Student: What surface does this antibody Fv cover on its target, a bacterial DUF2283 domain-containing protein?

Target: MRLEYFPDTDTLYIQLTDVRGADAQEVAEDVVLDFDDKGNVIGIEIEHASRRMNLRDLHVSALPQAV

Starting design: VH: QVQLQESGPGLVKPSETLSLTCTVSGGKLMTVNFLLGWIRQPPGKGLEWIGSIGKGGKTNYNPSLKSRVTISVDTSKNQFSLKMNSMTAADTAVYYCARLAIYRSSRSPDDEDAFIYYWGQGTLVTVSS VL: QSALTQPPSVSGAPGQRVAISCTGSSAYIGDGNLVHWYQQLPRTAPKLLIYGSNTRPSGVPDRFSGSQSGTSASLVITGLQPEDEADYFCQSYERSLGRVVFGTGTKVTVL

The predicted pose of the binder on its target:
């Protein structure tokens, strides 16, 4: 799993898989899901990310590996 | 299902400016993983990339066309546009809009790749007096 | 000269195997520069056939396959069908310049 922040657009992207995406749909305000061509969710895009969360603070627990 | 549709004039006089619009339906216009692009094909010839625009407005143009081309986005209308100045007979072609998918490997994020998942149906633009 | 070169034409009888090459410099084909393929049926828009060198999107028959090695890529059609008569284009993406580059195109004729 990979998190990438795009400062120019204030967008946080959460990549769930290494599969290339075919489509994207906004499912809630500022929340977009990426899909492969079979309809599986492969990523999450969060717009206006700095207004919605603290980007300098990432807390991770109980994952198999450290982030 | 995502669909792309070109609209604009089919006939342009020499030295005038081509203006085409692509309307995107059935999905999100822009994400960090999409590019919006224009491609052309002269009758009986191959495909030529004109340029692309990404989220945040970054453009990349074919160097041979760069001085004449502008690509822009209107997110409120789910549209993006091509403007090409100083048209000549050599610019007669079918013009396609396209949406490219971007891939960045999690192992090597600098290894960006892009391909055209969705093509518009194409519009013939003829340059003639 | 084009950055990606394809043979102008290939032909085969129904049921046969045809292969289409796509060659270029290491700037356009190599590690991190995967080749994608498009099929253009007569009087239609191109359609994605293979992406990421060897992946078929949903709806593309398994008689189409792709591979890539060194500065060369190949599209193979096995069990050639009359409906496969079309133009085929390879494509790569040059990240540092943001450039989309198409191959010269190959016409496949079914005899």
């Amino acid at each position: 799993m990979r998190l990438e922040y795009f400062p120019d657009t204030d967008t946080l992207y959460i990549q769930l898989t290494d599969v290339r995406g075919a489509d994207a749909q906004e499912v809630a305000e500022d929340v977009v899901l990426d899909f492969d061509d079979k309809g599986n969710v492969i990523g999450i895009e969060i717009e206006h990310a700095s207004r919605r969360m603290n980007l300098r603070d990432l807390h991770v627990s109980a994952l198999p590996q450290a982030v | 299902q995502v669909q792309l549709q070109e609209s604009g004039p089919g006939l342009v006089k020499p030295s005038e400016t081509l203006s085409l619009t692509c309307t995107v339906s059935g999905g999100k216009l822009m994400t960090v993983n999409f590019l919006l692009g224009w491609i052309r094909q002269p009758p009986g010839k191959g495909l030529e990339w004109i340029g692309s625009i990404g989220k945040g407005g970054k453009t990349n143009y074919n160097p041979s066309l760069k001085s004449r081309v502008t690509i822009s986005v209107d997110t409120s209308k789910n549209q993006f546009s091509l403007k090409m100045n100083s048209m000549t007979a050599a610019d007669t072609a079918v013009y396609y809009c396209a949406r490219l998918a971007i891939y960045r490997s999690s192992r090597s994020p600098d290894d960006e790749d892009a391909f055209i998942y969705y093509w518009g149906q194409g519009t013939l633009v003829t340059v003639s007096s | 000269q084009s950055a990606l070169t394809q043979p102008p034409s290939v032909s085969g009888a129904p049921g046969q195997r045809v292969a289409i090459s796509c060659t270029g410099s290491s700037a356009y084909i190599g590690d991190g520069n995967l080749v994608h393929w498009y099929q253009q049926l007569p009087r239609t828009a191109p359609k994605l056939l293979i992406y990421g060198s060897n992946t078929r999107p949903s709806g593309v028959p398994d008689r189409f396959s792709g591979s890539q090695s060194g500065t060369s890529a190949s599209l193979v059609i096995t069990g050639l069908q009359p409906e496969d008569e079309a133009d085929y284009f390879c494509q790569s993406y040059e990240r540092s310049l943001g450039r989309v580059v198409f191959g010269t195109g190959t016409k496949v004729t079914v005899l």

Tutor: It covers strands bearing Phe6, Tyr13 and several acidic side chains, plus loops around Arg20 and Asp37. Numbering is sequential along each chain. Every structure and binding effect here is computed, not measured.

Student: Do heavy-chain Val32Phe and Lys55Gln raise, lower or preserve binding?

Tutor: They lower predicted binding sharply. In the parent sequence, our best design so far, Val32 nestles against target Phe6, Thr11, Tyr13 and Glu45, while Lys55 forms salt bridges with target Glu45 and Glu47. The variant cannot be placed reliably, so crowding and lost charge pairing are only inferences.

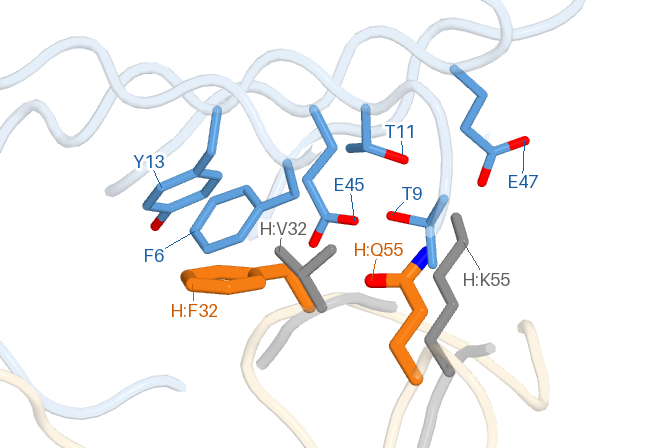
Heavy-chain Val32Phe and Lys55Gln near target Phe6, Tyr13 and Glu45, with old side chains gray, new ones orange and target residues blue. Throughout, dashed lines are the polar contacts of just the one model drawn; only those that persist from model to model count as bonds in the text.

Student: Should heavy-chain Asn33Val with light-chain Pro57Asp strengthen or weaken binding?

Tutor: They are predicted to weaken it. Valine still touches target Tyr13 and Asp34 but cannot make asparagine's hydrogen bonds to them. The new aspartate may also repel nearby target Asp37.

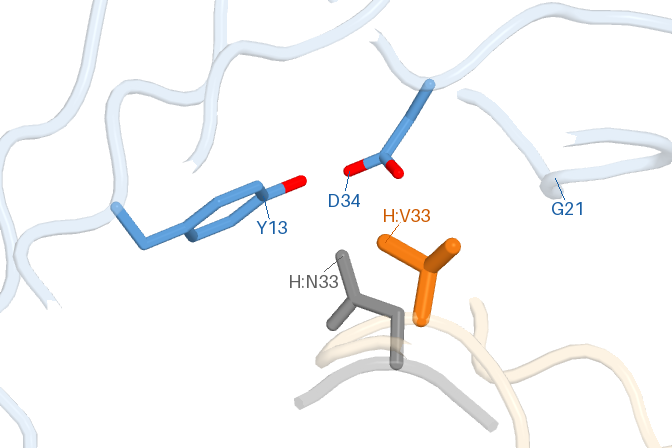
Heavy-chain Asn33Val near target Tyr13 and Asp34.

Student: Is a variant with heavy-chain Val32Lys, Lys55Thr and Tyr118Ala plus light-chain Pro57Tyr worse than the parent sequence?

Tutor: Yes, it is predicted to be worse. The new lysine lacks valine's contacts with target Thr11 and Tyr13, and threonine gives up both glutamate salt bridges. Tyrosine's new contact with target Asp37 apparently cannot compensate.

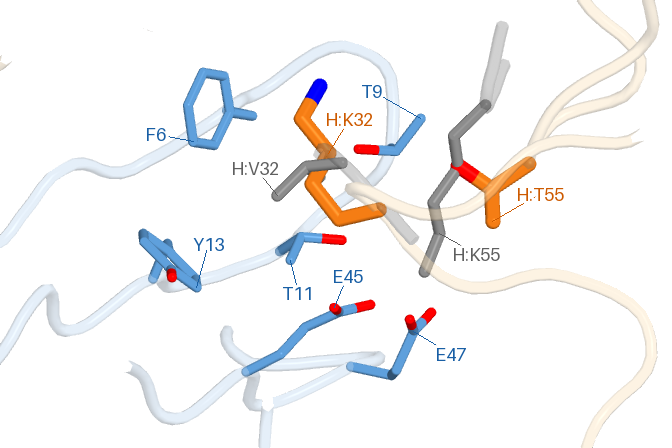
Heavy-chain Val32Lys and Lys55Thr near target Tyr13, Glu45 and Glu47.

Student: Are heavy-chain Asn33Asp and Arg99Phe with light-chain Pro57Asn and Ser58Glu a gain or a loss?

Tutor: A large predicted loss, with no dependable structure. Two acids replace hydrogen-bond partners of target Asp34 and Asp37, and the arginine paired with target Asp23 disappears, plausibly leaving the binder too negative here.

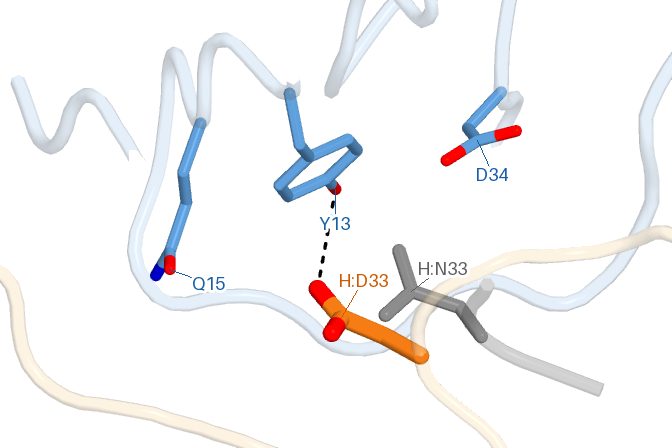
Heavy-chain Asn33Asp near target Tyr13 and Asp34.

Student: Can I order heavy-chain Gly56Ser, Ile116Gly and Tyr117Trp without losing binding?

Tutor: Yes, binding is expected to improve, and this becomes the parent sequence. Tyrosine touches target Ala22 and hydrogen-bonds to Asp37; the broader tryptophan lies against both and Gly21, hydrogen-bonding to that glycine's backbone. The serine only grazes the target and heavy-chain 116 makes no lasting contact, so tryptophan is a plausible but unproven cause.

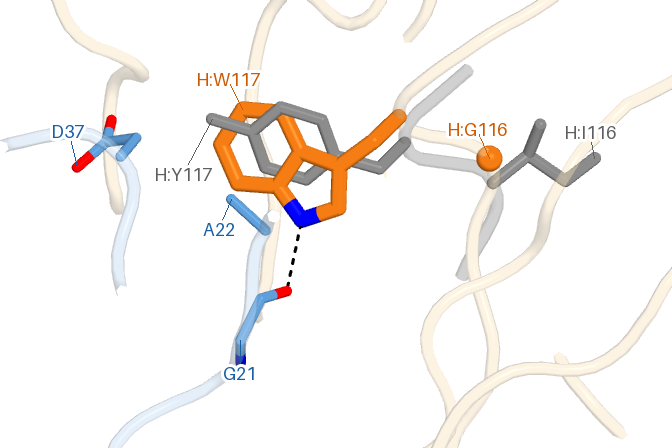
Heavy-chain Tyr117Trp and Ile116Gly with target Gly21, Ala22 and Asp37.

Student: How do heavy-chain Phe34Pro, Ser106Leu and Trp117Phe with light-chain Leu34Ser affect binding?

Tutor: They lower predicted binding greatly. Proline loses the aromatic packing against target Ala22, Asp23 and Ala24, heavy-chain Lys28 loses its backbone pairing with target Ala24, and tryptophan's hydrogen bond goes. These losses seem to outweigh leucine's new packing around target Met1 and serine's new bond to target Arg20.

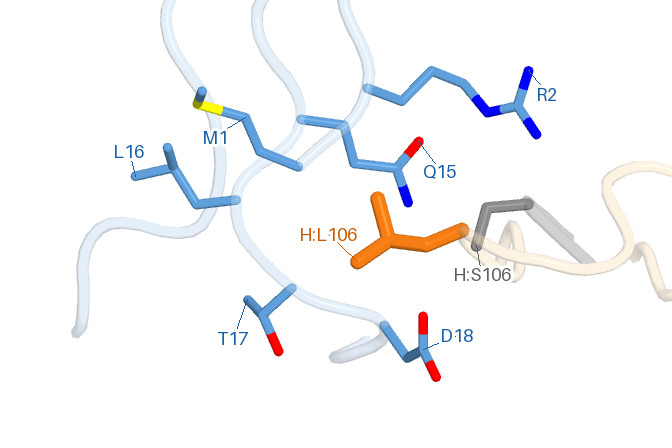
Heavy-chain Ser106Leu near target Met1, Arg2, Gln15 and Thr17.

Student: Do heavy-chain Val32Ala and Phe34Leu strengthen or weaken binding?

Tutor: They are predicted to weaken it severely. Alanine no longer reaches target Thr11, and leucine loses the ring's hold on target Ala22 through Ala24. Neighboring hydrogen bonds to target Ala24 and Gln25 vanish too, suggesting that the smaller side chains loosen this binder loop.

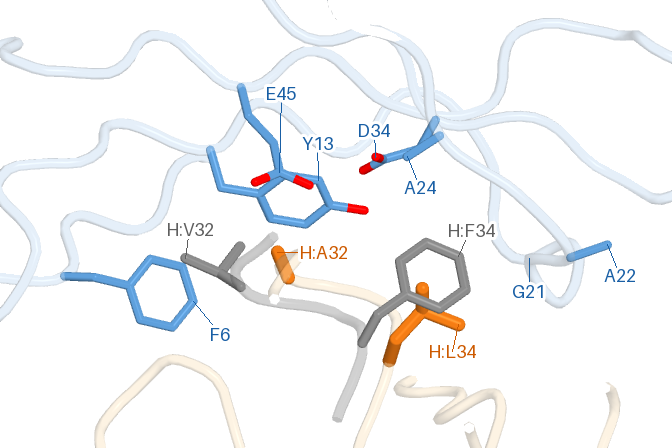
Heavy-chain Val32Ala and Phe34Leu with target Phe6, Tyr13 and Ala24.

Student: Is binding worse with heavy-chain Thr31His and Asn33Tyr plus light-chain Pro57Tyr?

Tutor: Yes, far worse in the prediction, which settles on no trustworthy arrangement. The original threonine and proline only skim the target, whereas asparagine bonds to target Tyr13 and Asp34, where tyrosine may be too bulky.

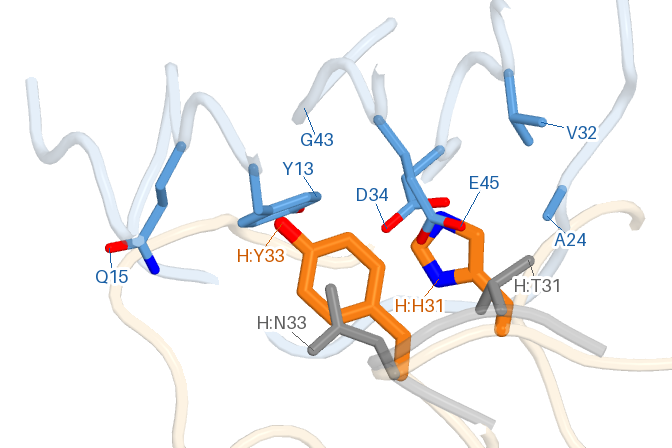
Heavy-chain Asn33Tyr and Thr31His, overlaid on the parent pose, near target Tyr13 and Asp34.

Student: Would you call heavy-chain Thr31Phe, Val32Lys, Ser105Arg and Asp113Trp a gain or a loss?

Tutor: A heavy computed loss. The geometry is uncertain, but lysine brings charge to valine's aromatic surroundings, and tryptophan cannot replace aspartate's salt bridge to target Arg20.

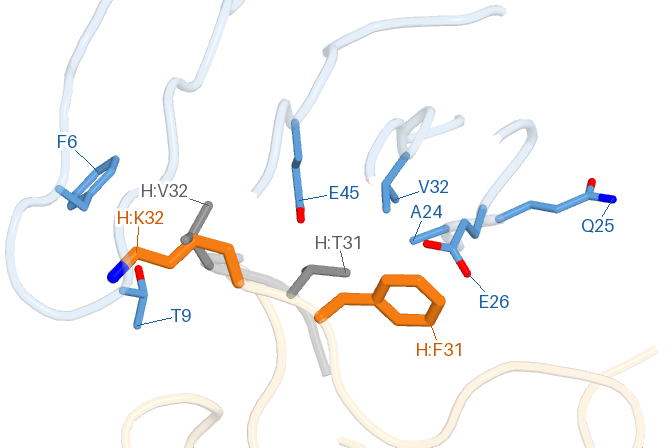
Heavy-chain Val32Lys and Thr31Phe near target Phe6, Ala24 and Glu45.

Student: Can I order heavy-chain Gly27Glu, Ser56Lys and Asp113Asn without worrying?

Tutor: No, predicted binding drops steeply, with no convincing placement. The first two positions scarcely meet the target in the parent sequence. Asparagine removes a charge paired with target Arg20, which may contribute.

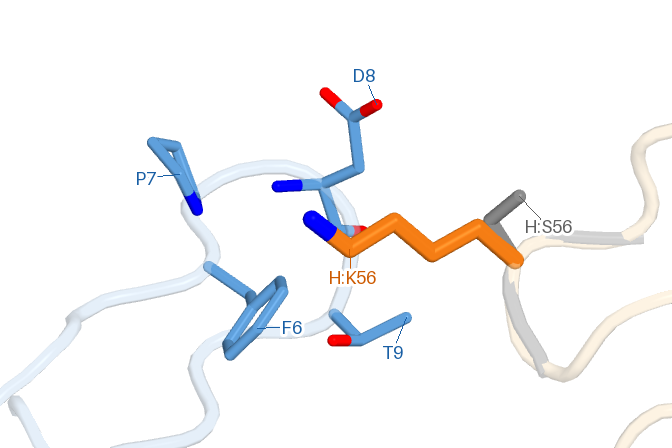
Heavy-chain Ser56Lys, overlaid on the parent pose, near target Asp8 and Thr9.

Student: Do heavy-chain Gly26Tyr, Asn33Tyr, Arg99Ala and Tyr103Leu raise, lower or preserve binding?

Tutor: They lower modelled binding drastically. They replace side chains that hydrogen-bond to target Tyr13 and Asp34, pair with Asp23 and cover Asp18 through Arg20. No reliable complex emerges to show which matters most.

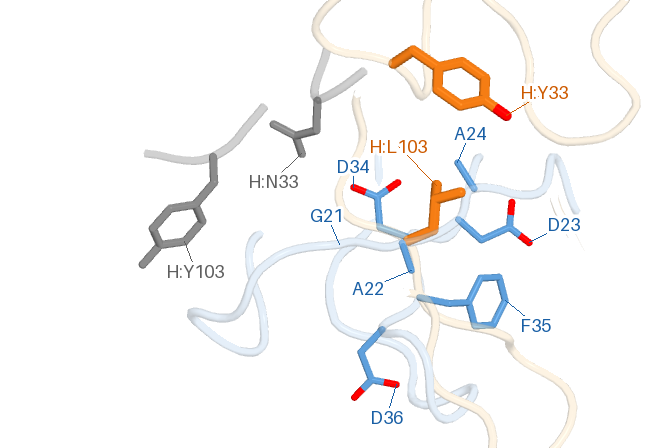
Heavy-chain Tyr103Leu and Asn33Tyr, overlaid on the parent pose, with target Gly21, Asp23 and Asp34.

Student: Should heavy-chain Phe115Asp and Tyr118His with light-chain Ser58Asp strengthen or weaken binding?

Tutor: They are predicted to weaken it, despite new salt bridges to target Arg20 and Lys38. Possible costs are removing the ring against target Arg20, putting light-chain Asp58 beside target Asp37, and losing heavy-chain Trp117's packing against target Gly21.

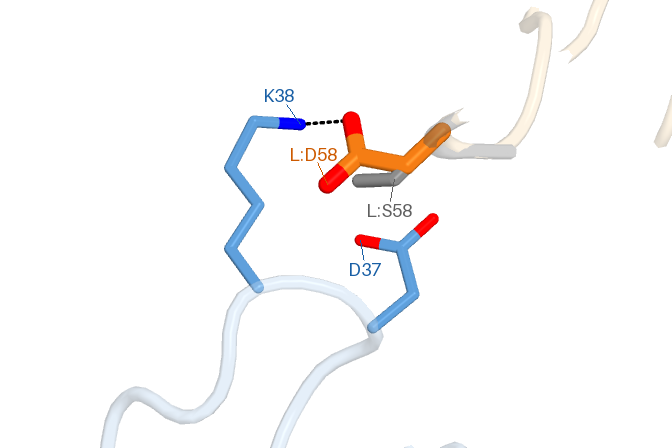
Light-chain Ser58Asp near target Asp37 and Lys38.

Student: Is the variant with heavy-chain Gly26Leu, Ser106Lys and Asp113Glu plus light-chain Gly52Ile a worse binder?

Tutor: Yes, it is computed to be worse. Lysine trades serine's hydrogen bonds to target Asp18 for a salt bridge, but glutamate lets go of target Arg20, and heavy-chain Trp117 loses target Gly21. That target loop seems less well held.

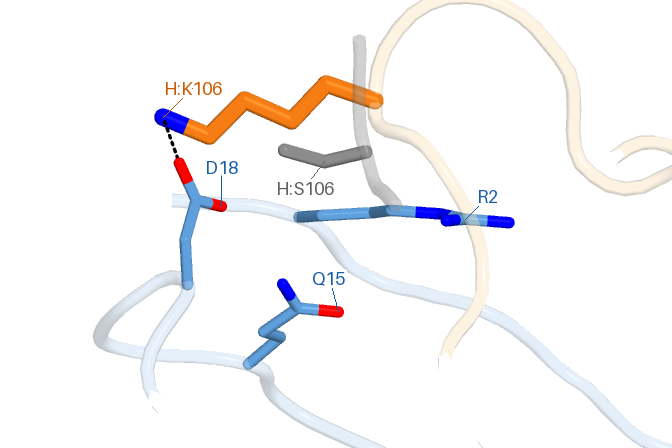
Heavy-chain Ser106Lys near target Arg2, Gln15 and Asp18.

Student: Are heavy-chain Gly27His, Val32Tyr and Asp113Glu a gain or a loss?

Tutor: A major predicted loss. Tyrosine gains a hydrogen bond to target Thr9 but loses Tyr13, and heavy-chain Lys28 parts from target Ala24. Glutamate keeps the bridge to target Arg20 in this trial, so I suspect the two new rings disturb their shared loop.

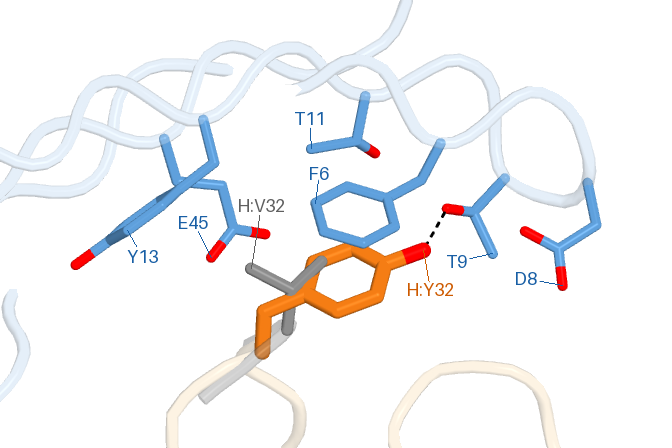
Heavy-chain Val32Tyr near target Phe6, Thr9 and Tyr13.

Student: Can I order heavy-chain Ser106Ile with light-chain Leu34Glu and keep binding?

Tutor: Yes, predicted binding improves, and both join the parent sequence. Isoleucine keeps serine's backbone hydrogen bond to target Asp18 and adds packing across Met1, Arg2, Gln15 and Thr17. Glutamate forms a salt bridge with target Arg20, which leucine only brushes. Together they appear to outweigh lost hydrogen bonds to target Ala24 and Gln25.

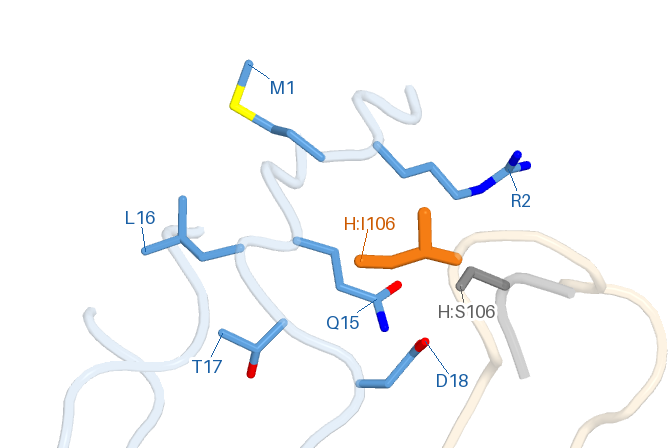
Heavy-chain Ser106Ile near target Met1, Arg2, Gln15 and Thr17.

Student: What do heavy-chain Ala101Asn, Ala114Val and Phe115Trp with light-chain Glu34Asp do to binding?

Tutor: They raise it in the prediction, and all four carry forward. Alanine hardly reaches target Gly21, whereas asparagine's amide hydrogen-bonds to the backbone there and at Ala22. Tryptophan and aspartate maintain the packing and salt bridge at target Arg20, while valine has no persistent contact. The new bonds may help, though no substitution is tested alone.

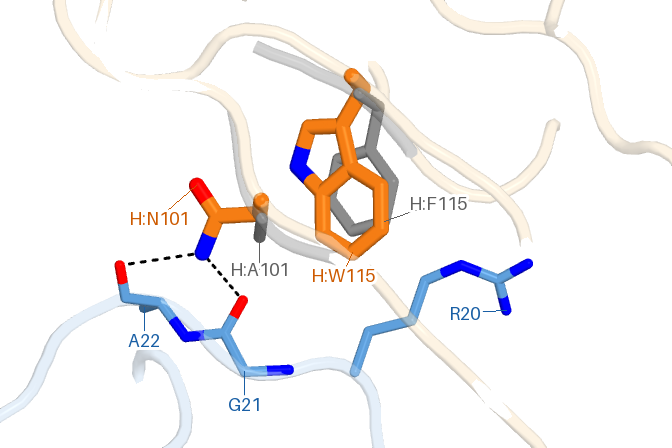
Heavy-chain Phe115Trp and Ala101Asn near target Arg20, Gly21 and Ala22.

Student: Do heavy-chain Tyr103Phe and Ser105Thr strengthen or weaken binding?

Tutor: Neither; predicted binding stays about the same, and the parent sequence stands. Phenylalanine still covers target Asp18 through Arg20 without tyrosine's hydrogen bond to Asp18. Either that bond matters little or threonine's added contact there offsets it.

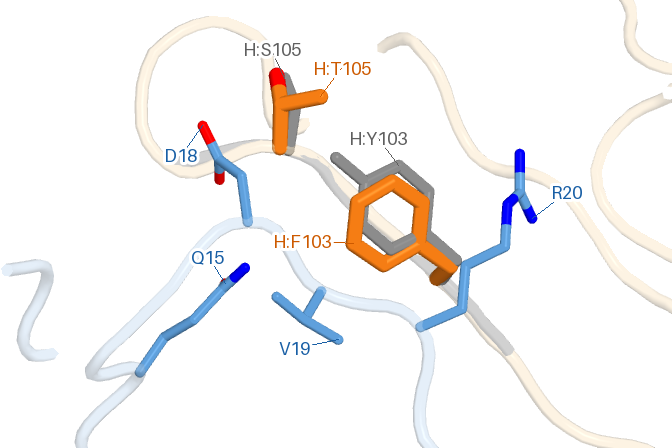
Heavy-chain Tyr103Phe and Ser105Thr near target Asp18, Val19 and Arg20.

Student: Is binding worse with heavy-chain Val32Phe and Asn33Ile?

Tutor: Yes, it is predicted to be much worse. Phenylalanine keeps valine's partners, so its own contacts do not explain this. Isoleucine forfeits the hydrogen bonds to target Tyr13 and Asp34, a plausible cost.

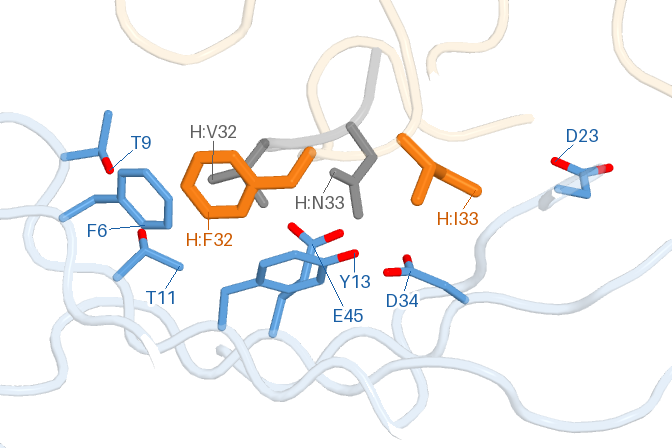
Heavy-chain Val32Phe and Asn33Ile near target Phe6, Tyr13 and Asp34.

Student: Which design is best overall?

Tutor: The one with heavy-chain Gly56Ser, Ala101Asn, Ser106Ile, Ala114Val, Phe115Trp, Ile116Gly and Tyr117Trp, plus light-chain Leu34Asp. It is predicted to bind far better than the start, with a confidently modelled interface.

Final design: VH: QVQLQESGPGLVKPSETLSLTCTVSGGKLMTVNFLLGWIRQPPGKGLEWIGSIGKSGKTNYNPSLKSRVTISVDTSKNQFSLKMNSMTAADTAVYYCARLNIYRSIRSPDDEDVWGWYWGQGTLVTVSS VL: QSALTQPPSVSGAPGQRVAISCTGSSAYIGDGNDVHWYQQLPRTAPKLLIYGSNTRPSGVPDRFSGSQSGTSASLVITGLQPEDEADYFCQSYERSLGRVVFGTGTKVTVL

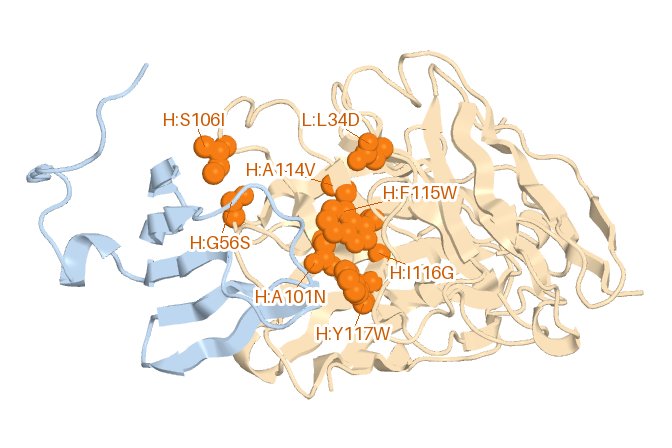
The final complex, with target pale blue, binder pale orange and side chains that differ from the start as orange spheres.

Student: What does this target want from a binder?

Tutor: Over the strands, the predictions favor keeping heavy-chain Val32 compact and nonpolar, Asn33 hydrogen-bonding and Phe34 aromatic, with positive heavy-chain Lys28, Lys55 and Arg99 facing the target's acids.

Around target Arg20, they favor rings at heavy-chain 103 and 115 and acids at heavy-chain 113 and light-chain 34. Nearby, they favor heavy-chain Ile106 and Trp117 for broad packing and Asn101 for bonding to the target's backbone.

They discourage resizing heavy-chain Val32, replacing heavy-chain Asn33 or Phe34, removing established salt bridges and placing acids beside target Asp37. Every trial combines substitutions, so each preference remains an inference.